Mutations in a minibinder designed against a bacterial N-acetyltransferase

The target was an N-acetyltransferase from the Terrabacteria group, possibly one domain of a larger protein, with the sequence: MTIRPAELRDLESLHAIYAHEVRTGTATFDLEPPSADAWRAWFDAHGSAQHPLVVAVRSLEERGERVVGYACLSPYRPHAAFAPTVELSVYLSADERGCGTGHALAQHVIDLARACPLTHRVVSVVTVGNEASERLHRRLGFAHCGTLHEVGRKFDSWHSVATWELPVEQSMAATEPS

The starting design was a helical minibinder of 64 residues: MTRRERERRYVRIFANLIERAIANGNAESARYYFRFMYEFFGKSPDRFTRRVLRRLRRKIRRLR

Computed backbone of the complex, before any changes:
């Protein structure tokens, strides 16, 4: 399994992974998969040092590779004051769960965030009840900030979201070692 | 931490990331992340940063 920057050839695979989650899960609160044009605009908005998009790929027998998941860092909010804050997203194909791929993808983009001098914090929003994701965030060093109760409606049910934060900026205020 | 010490820390973090891509034979990631590193630190690098950039560029060229 290899993690690399996303390329345009990955666009349809990424769309399929996300669309499956839209239809079957609560990791996203989109109720319908995005259009091809909206997805392309989303893809084109990533690829910078501050807002990377990476894919996890596995070799196929005899030829090619299969995209099994992706991670990205996106703007936290549109106001300019929030520019130093990015939001983590990780999505896996349905059959990739439980293989450690989610951790590898998340750690990879967190490493990029730590290397980026423009980025101060990473934020993640996780649907409540996802114990695997909670363990993952704690292992990655995120702190739980709080829960917004029943703020989303999907599959004829109410869903809560938990917010997690991770400081990634290198400190300016160190004293010289003695 | 001084500004110079902070900048050198970011340079080391980026270099480590690129070195891991090189060690795994991942030329695509190594070249892509080198462009990011150069964007941040390549315009007016100090002597330390210049040496790191030169070494990484040389290693990446050998990858294909």
């Amino acid at each position: 399994m290899t993690i690399r920057p996303a390329e345009l050839r990955d666009l349809e695979s990424l769309h399929a992974i996300y669309a499956h989650e839209v239809r079957t899960g609560t990791a996203t609160f989109d109720l319908e998969p995005p259009s091809a044009d909206a997805w392309r605009a989303w893809f084109d908005a990533h690829g910078s040092a501050q807002h990377p998009l990476v894919v996890a790929v596995r070799s196929l027998e005899e030829r090619g590779e299969r995209v099994v998941g992706y991670a990205c860092l996106s703007p936290y909010r549109p106001h300019a004051a929030f520019a130093p804050t990015v939001e983590l997203s990780v999505y896996l194909s349905a059959d990739e769960r439980g293989c450690g791929t989610g951790h590898a993808l998340a750690q990879h983009v967190i490493d990029l965030a730590r290397a980026c001098p423009l980025t101060h914090r990473v934020v993640s929003v996780v649907t409540v009840g996802n114990e695997a994701s909670e363990r993952l965030h704690r292992r990655l060093g995120f702190a739980h900030c709080g829960t917004l109760h029943e703020v989303g409606r999907k599959f004829d049910s109410w869903h809560s979201v938990a917010t997690w934060e991770l400081p990634v900026e290198q400190s300016m205020a160190a004293t010289e070692p003695s | 931490m001084t500004r110079r010490e902070r900048e050198r820390r970011y340079v080391r973090i980026f270099a480590n990331l690129i070195e891991r891509a090189i060690a795994n034979g991942n030329a695509e990631s190594a070249r892509y992340y080198f462009r990011f590193m150069y964007e941040f630190f390549g315009k007016s690098p100090d002597r330390f940063t210049r040496r790191v950039l030169r070494r990484l560029r040389r290693k990446i060229r050998r990858l294909r």

The site centered on a target helix bearing His108, Asp111, Leu112, Arg114 and Ala115, and on the loop after it, Cys116 to Leu118. Nearby lay the target's N-terminal strand, including Pro5, a loop running from Gly47 to Pro52, and Glu169 and Gln170 toward the C-terminus. The binder's first helix presented Tyr10, Ile13, Phe14 and Leu17 to the target helix, while its second spread Tyr32, Tyr33, Phe36, Phe40 and Phe41 across the strand and loops.

All structures and effects on binding described here came from computation, not experiment. Each mutant was made from, and compared with, the best design available at that point, called the parent.

(1) The F14Y mutant showed reduced predicted binding to the target. In the binder's first helix, Tyr14 rested against target Ala115 as Phe14 had, but changes appeared elsewhere. Binder Arg6 lost its salt bridge to target Glu169, and binder Arg9 and Tyr10 lost their respective packing and hydrogen bond with target Gln170. The added hydroxyl may have nudged the helix enough to disturb these contacts. The starting design remained the parent.

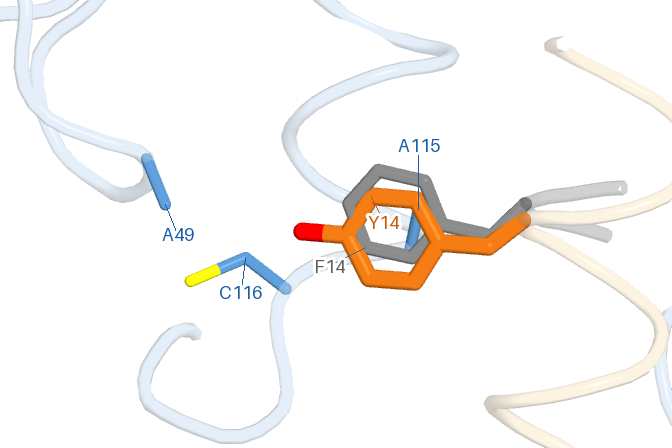
F14Y beside target Ala49, Ala115 and Cys116, with the old side chain in gray, the new one in orange and target residues in blue. These views use one predicted model apiece and draw its polar contacts as dashes; the description keeps to bonds found in a majority of the models.

(2) I13W, when placed in the parent, seemed unfavorable to predicted binding. Binder Ile13, also in the first helix, had touched target Ala115 and Gln170. The much larger tryptophan lay against target His108, Asp111 and Leu112 instead, and the binder shifted. Some new contacts formed, but binder Tyr10 left target Cys116 and Pro117, and binder Arg9 left target Gln170. The indole was probably too bulky for the original arrangement, and the mutation was dropped.

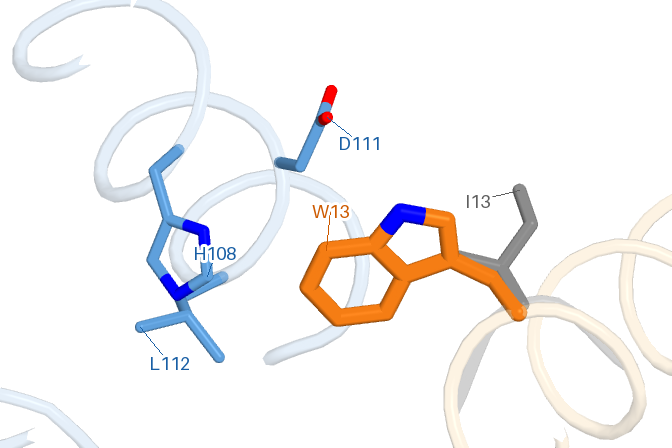
I13W with target His108, Asp111 and Leu112, the old binder laid onto the new pose.

(3) E5D gave a binder predicted to be about on par with the parent. Neither glutamate nor aspartate at this position, early in the first helix, made a lasting contact with the target. Shortening the side chain while keeping its charge apparently mattered little, and the parent was retained.

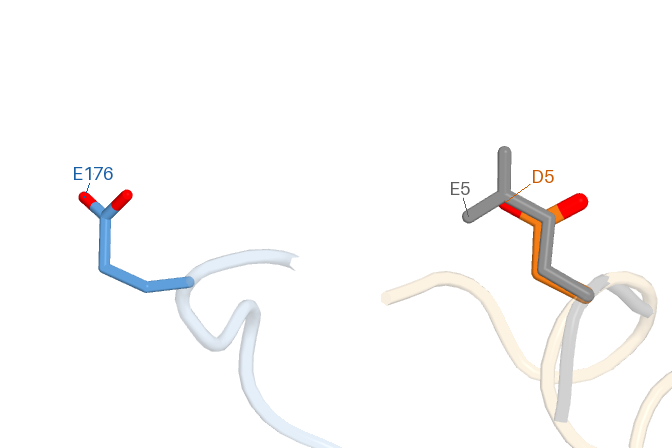
E5D shown with target Glu176.

(4) Once F14V was introduced, the predicted interaction weakened sharply. Binder Phe14 had covered target Ala115, whereas the valine mutant could not be placed on the target with confidence. Valine is much smaller and, being branched at the beta carbon, is less suited to a helix. Either property could have undermined this part of the interface. The mutation was discarded.

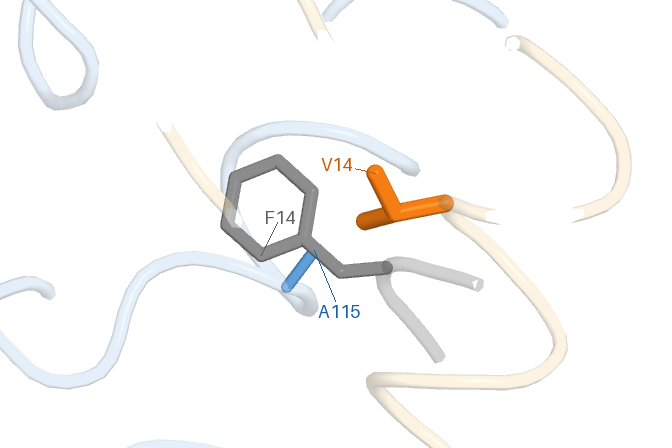
F14V beside target Ala115.

(5) The M1V/R6N mutant showed essentially unchanged predicted binding. Binder Met1 had only grazed target residues 171 to 174, and Val1 made no steady contact. In the first helix, Arg6 had lain against target Glu169 and Met172, forming a salt bridge with the former, while Asn6 merely brushed target Gln170. Meanwhile, binder Arg9 gained a hydrogen bond to the backbone of target Gln170, and binder Phe36 reached target Gly47. The salt bridge was thus either dispensable or offset by these gains. Neither mutation was kept.

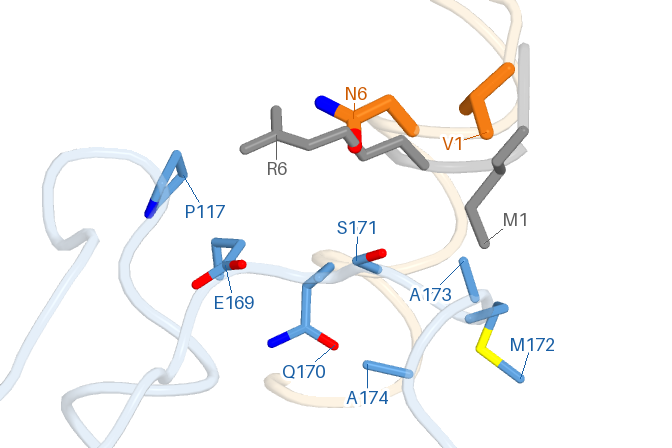
M1V/R6N with target Pro117 and the stretch from Glu169 to Ala174.

(6) F36H appeared strongly unfavorable to predicted binding. Phe36, in the binder's second helix, had lain against target Ser48 and Ala49, and with histidine no reliable model of the complex emerged. Histidine keeps a flat ring but is smaller and more polar, which suggested that this loop was better served by a broad nonpolar face. Phe36 stayed.

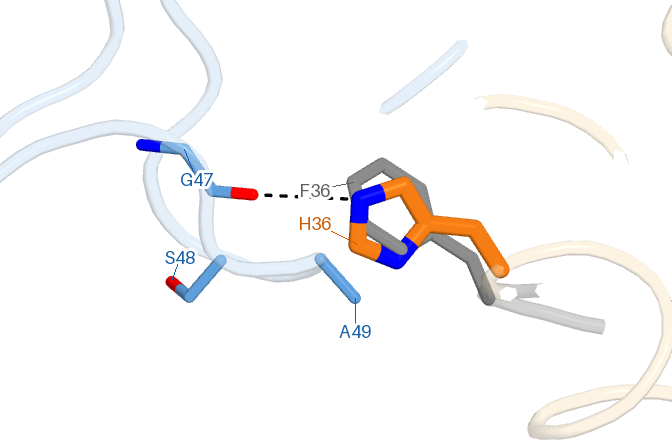
F36H beside target Gly47, Ser48 and Ala49.

(7) F14E/N26H/Y33L yielded what was likely, by the model, a far poorer binder than the parent, with no dependable placement on the target. All three binder positions had been in contact: Phe14 with target Ala115, the loop residue Asn26 through a hydrogen bond to the backbone of target Ile3, and Tyr33 of the second helix with target Pro5, Leu112 and His108. Glutamate put a charge where a nonpolar ring had been, and leucine could not reproduce the hydrogen bond from Tyr33 to His108. Both were plausible liabilities, but the three mutations could not be separated, and all were rejected.

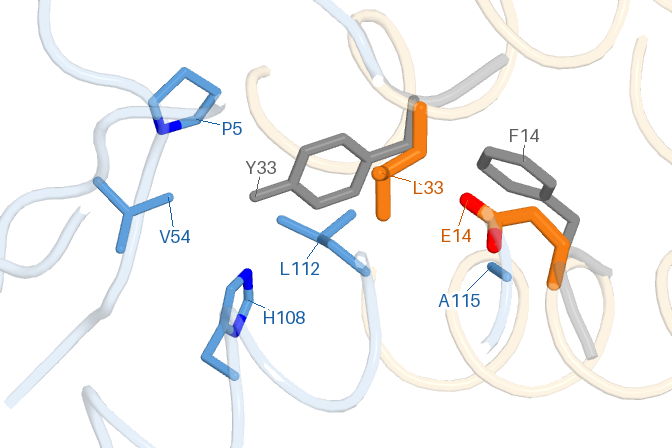
F14E and Y33L with target Pro5, Val54, His108, Leu112 and Ala115, the mutant laid onto the parent's pose.

(8) With F40I in place, the modelled interaction became much weaker. Phe40, late in the binder's second helix, had spanned two target loops, touching Ala49 on one and Cys116, Pro117 and Leu118 on the other. The isoleucine mutant had no trustworthy bound position. Since isoleucine is also hydrophobic, the reach and flat shape of the ring were probably what mattered. Phe40 was retained.

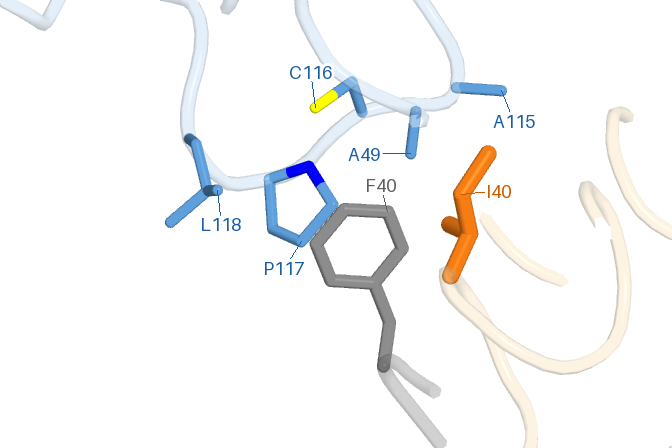
F40I among target Ala49, Ala115, Cys116, Pro117 and Leu118.

(9) The Y10R mutant showed improved predicted binding. In the first helix, Tyr10 had lain along target residues 114 to 117 and hydrogen bonded to the backbone of target Gln170. Arg10 still touched Ala115 and Pro117 and added a salt bridge to target Glu169. Binder Ile13 gained contact with target Asp111, although binder Arg9 and Ile13 left target Gln170, and binder Asn26 lost its hydrogen bond. Arginine probably suited this spot because its long stem could rest on nonpolar residues while its charged tip reached the carboxylate. This mutant became the parent.

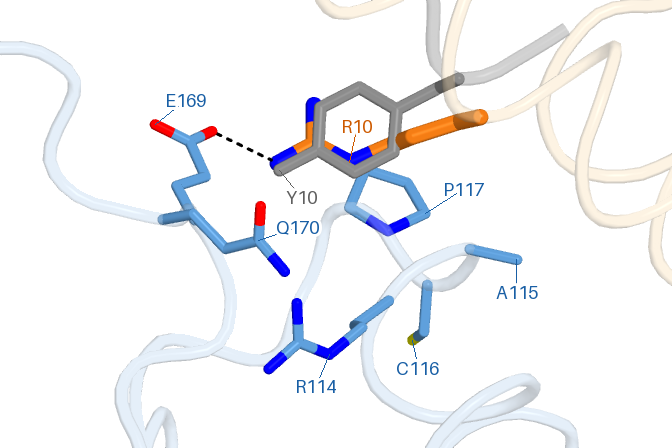
Y10R with target Arg114 to Pro117, Glu169 and Gln170.

(10) F14Y, placed in the parent that now carried Arg10, seemed favorable to predicted binding. The ring again sat against target Ala115, and in the binder's second helix Ser29 and Tyr32 gained contacts with target Pro5 and Gly47, respectively. The same mutation had been unfavorable in mutant 1, where it cost contacts with target Gln170. Those were already absent from this parent, so a small adjustment of the binder may have been easier to accommodate. The contacts revealed no direct role for the hydroxyl. Tyr14 was adopted.

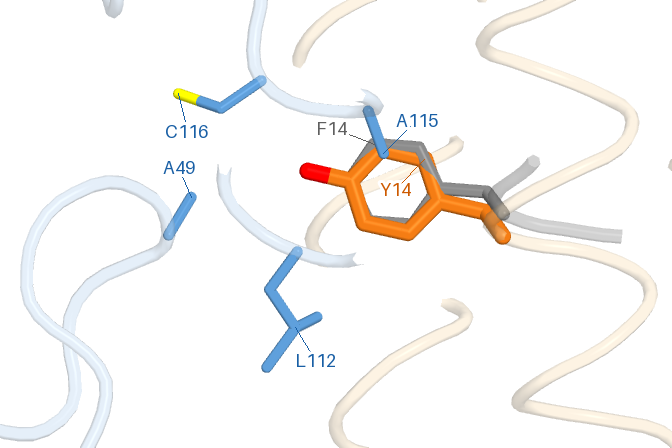
F14Y beside target Ala49, Leu112, Ala115 and Cys116.

(11) L17F/N26D produced a binder predicted to be better than the parent. In the first helix, Leu17 had been touching target His108 and Leu112, and Phe17 kept both while extending to target Asp111. Binder loop residue 26 only skimmed target Arg4, whether as asparagine or aspartate. Fuller coverage of the target helix by the ring was a plausible cause, although attraction between Asp26 and Arg4 could also have contributed. Both mutations passed into the next parent.

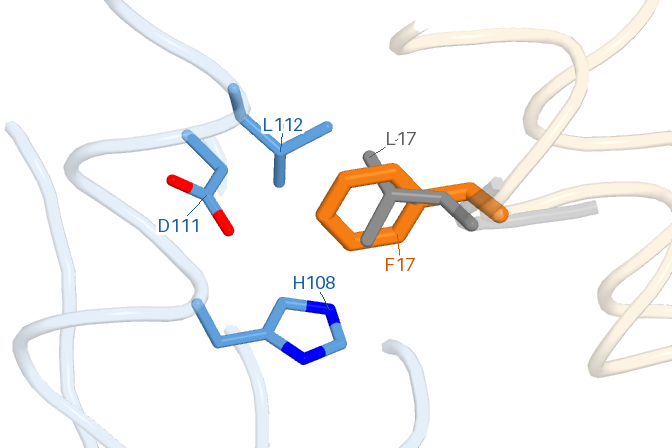
L17F against target His108, Asp111 and Leu112.

(12) After I13N/R20H was introduced, the predicted interaction weakened greatly. Binder Ile13 had been in contact with target Asp111, Arg114 and Ala115, but Asn13 kept only Ala115. Further along the first helix, neither Arg20 nor His20 engaged the target steadily in this background. Binder Arg10 gained a hydrogen bond to the backbone of target Cys116, evidently without making up the deficit. Loss of the nonpolar Ile13 was the likelier cause, though removal of the charge at position 20 was not tested alone. The pair was discarded.

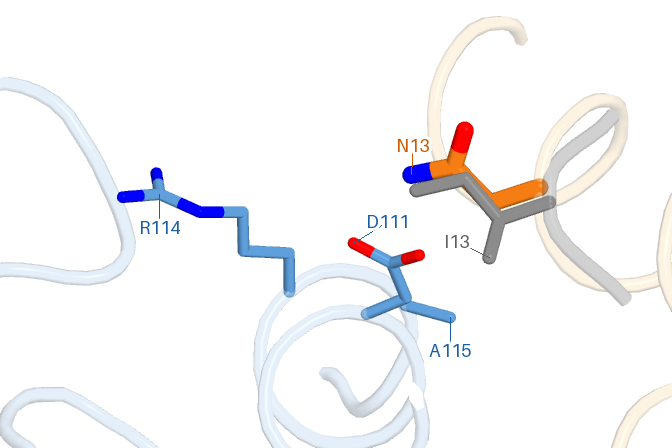
I13N beside target Asp111, Arg114 and Ala115.

(13) The R3P/Y32T/F36W mutant showed stronger predicted binding. Binder position 3 made no steady target contact before or after. In the second helix, Thr32 still touched target Pro5 but gave up the packing and backbone hydrogen bond that Tyr32 had made with target Gly47. One turn away, Trp36 kept the contacts of Phe36 with target Ser48 and Ala49 and also reached Gly47, Pro52 and Leu112. The smaller threonine may have left room for the indole, and a benefit from a larger ring would agree with the result for F36H. No single mutation could be credited, however, and all three entered the parent.

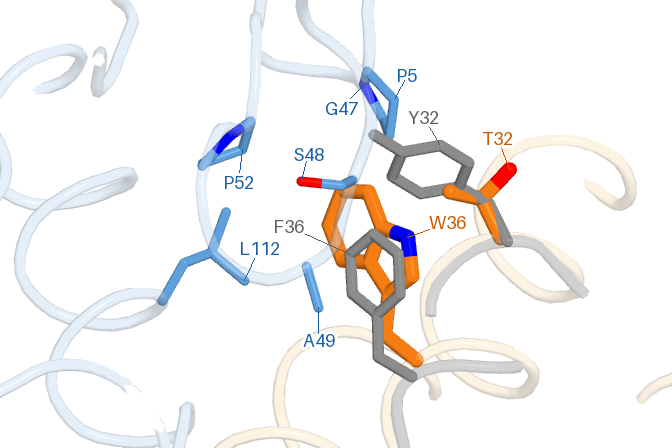
Y32T and F36W with target Pro5, Gly47 to Ala49, Pro52 and Leu112.

(14) R4Q/E39N/R61E appeared inconsequential for predicted binding. Binder positions 4 and 61, in the first and third helices, made no lasting contact with the target in either form. Glu39, in the second helix, had just brushed target Ala49, and Asn39 no longer did. These changes of charge were probably too peripheral to matter much, and the parent stood.

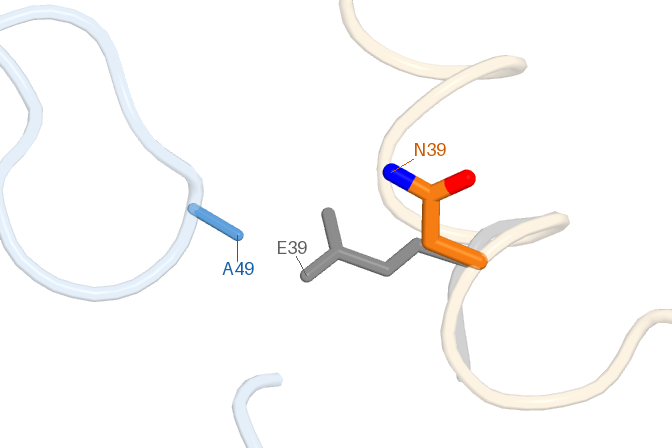
E39N near target Ala49.

(15) S29A left a binder predicted to be roughly equal to the parent. Serine and alanine at this position in the second helix both touched target Pro5, suggesting that a small side chain sufficed and the hydroxyl added little. Ser29 was kept.

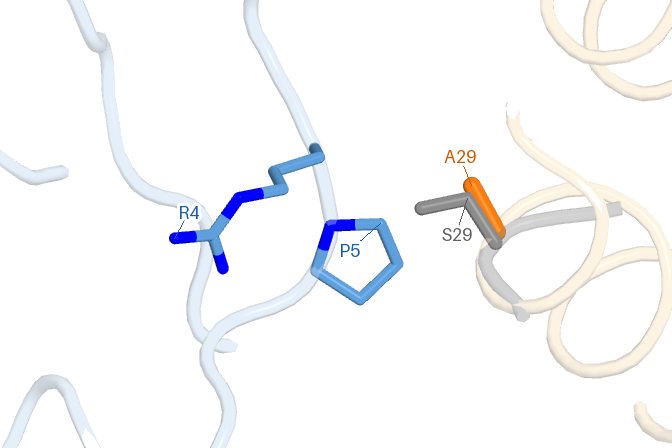
S29A beside target Arg4 and Pro5.

The best design overall was mutant 13, which carried R3P/Y10R/F14Y/L17F/N26D/Y32T/F36W relative to the start. Its interface was modelled with confidence, and its predicted binding was far better than that of the starting design. Its sequence was: MTPRERERRRVRIYANFIERAIANGDAESARTYFRWMYEFFGKSPDRFTRRVLRRLRRKIRRLR

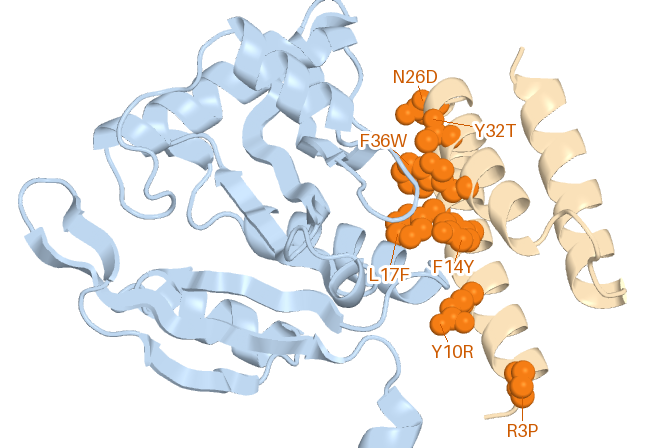
The final complex, with the target in pale blue, the binder in pale orange and side chains that differ from the start as orange spheres.

Against this target, the predictions favored a largely aromatic interface with a charged anchor at its edge. In the binder's first helix, that anchor was Arg10, which paired with target Glu169 and, in the final model, hydrogen bonded to the backbone of target Arg114. The target helix was best covered by a medium-sized nonpolar residue at binder position 13 and rings at 14 and 17, with tyrosine preferred over phenylalanine at 14 only once Arg10 was present. In the second helix, the favored design set small residues at 29 and 32 against target Pro5, and Tyr33 against Pro5 and Leu112 with a hydrogen bond to His108. A large aromatic residue at 36 lay along the target's Gly47 loop, Phe40 bridged that loop and target residues 116 to 118, and Phe41 rested on target Pro117.

The predictions disfavored replacing the rings at binder positions 14, 36 and 40 with the smaller residues tried, and disfavored tryptophan at 13. Asparagine at 13 and leucine at 33 were also suspect, though each was tested only alongside other mutations. The changes tried at peripheral positions 1, 4, 5, 6, 39 and 61 offered no predicted advantage.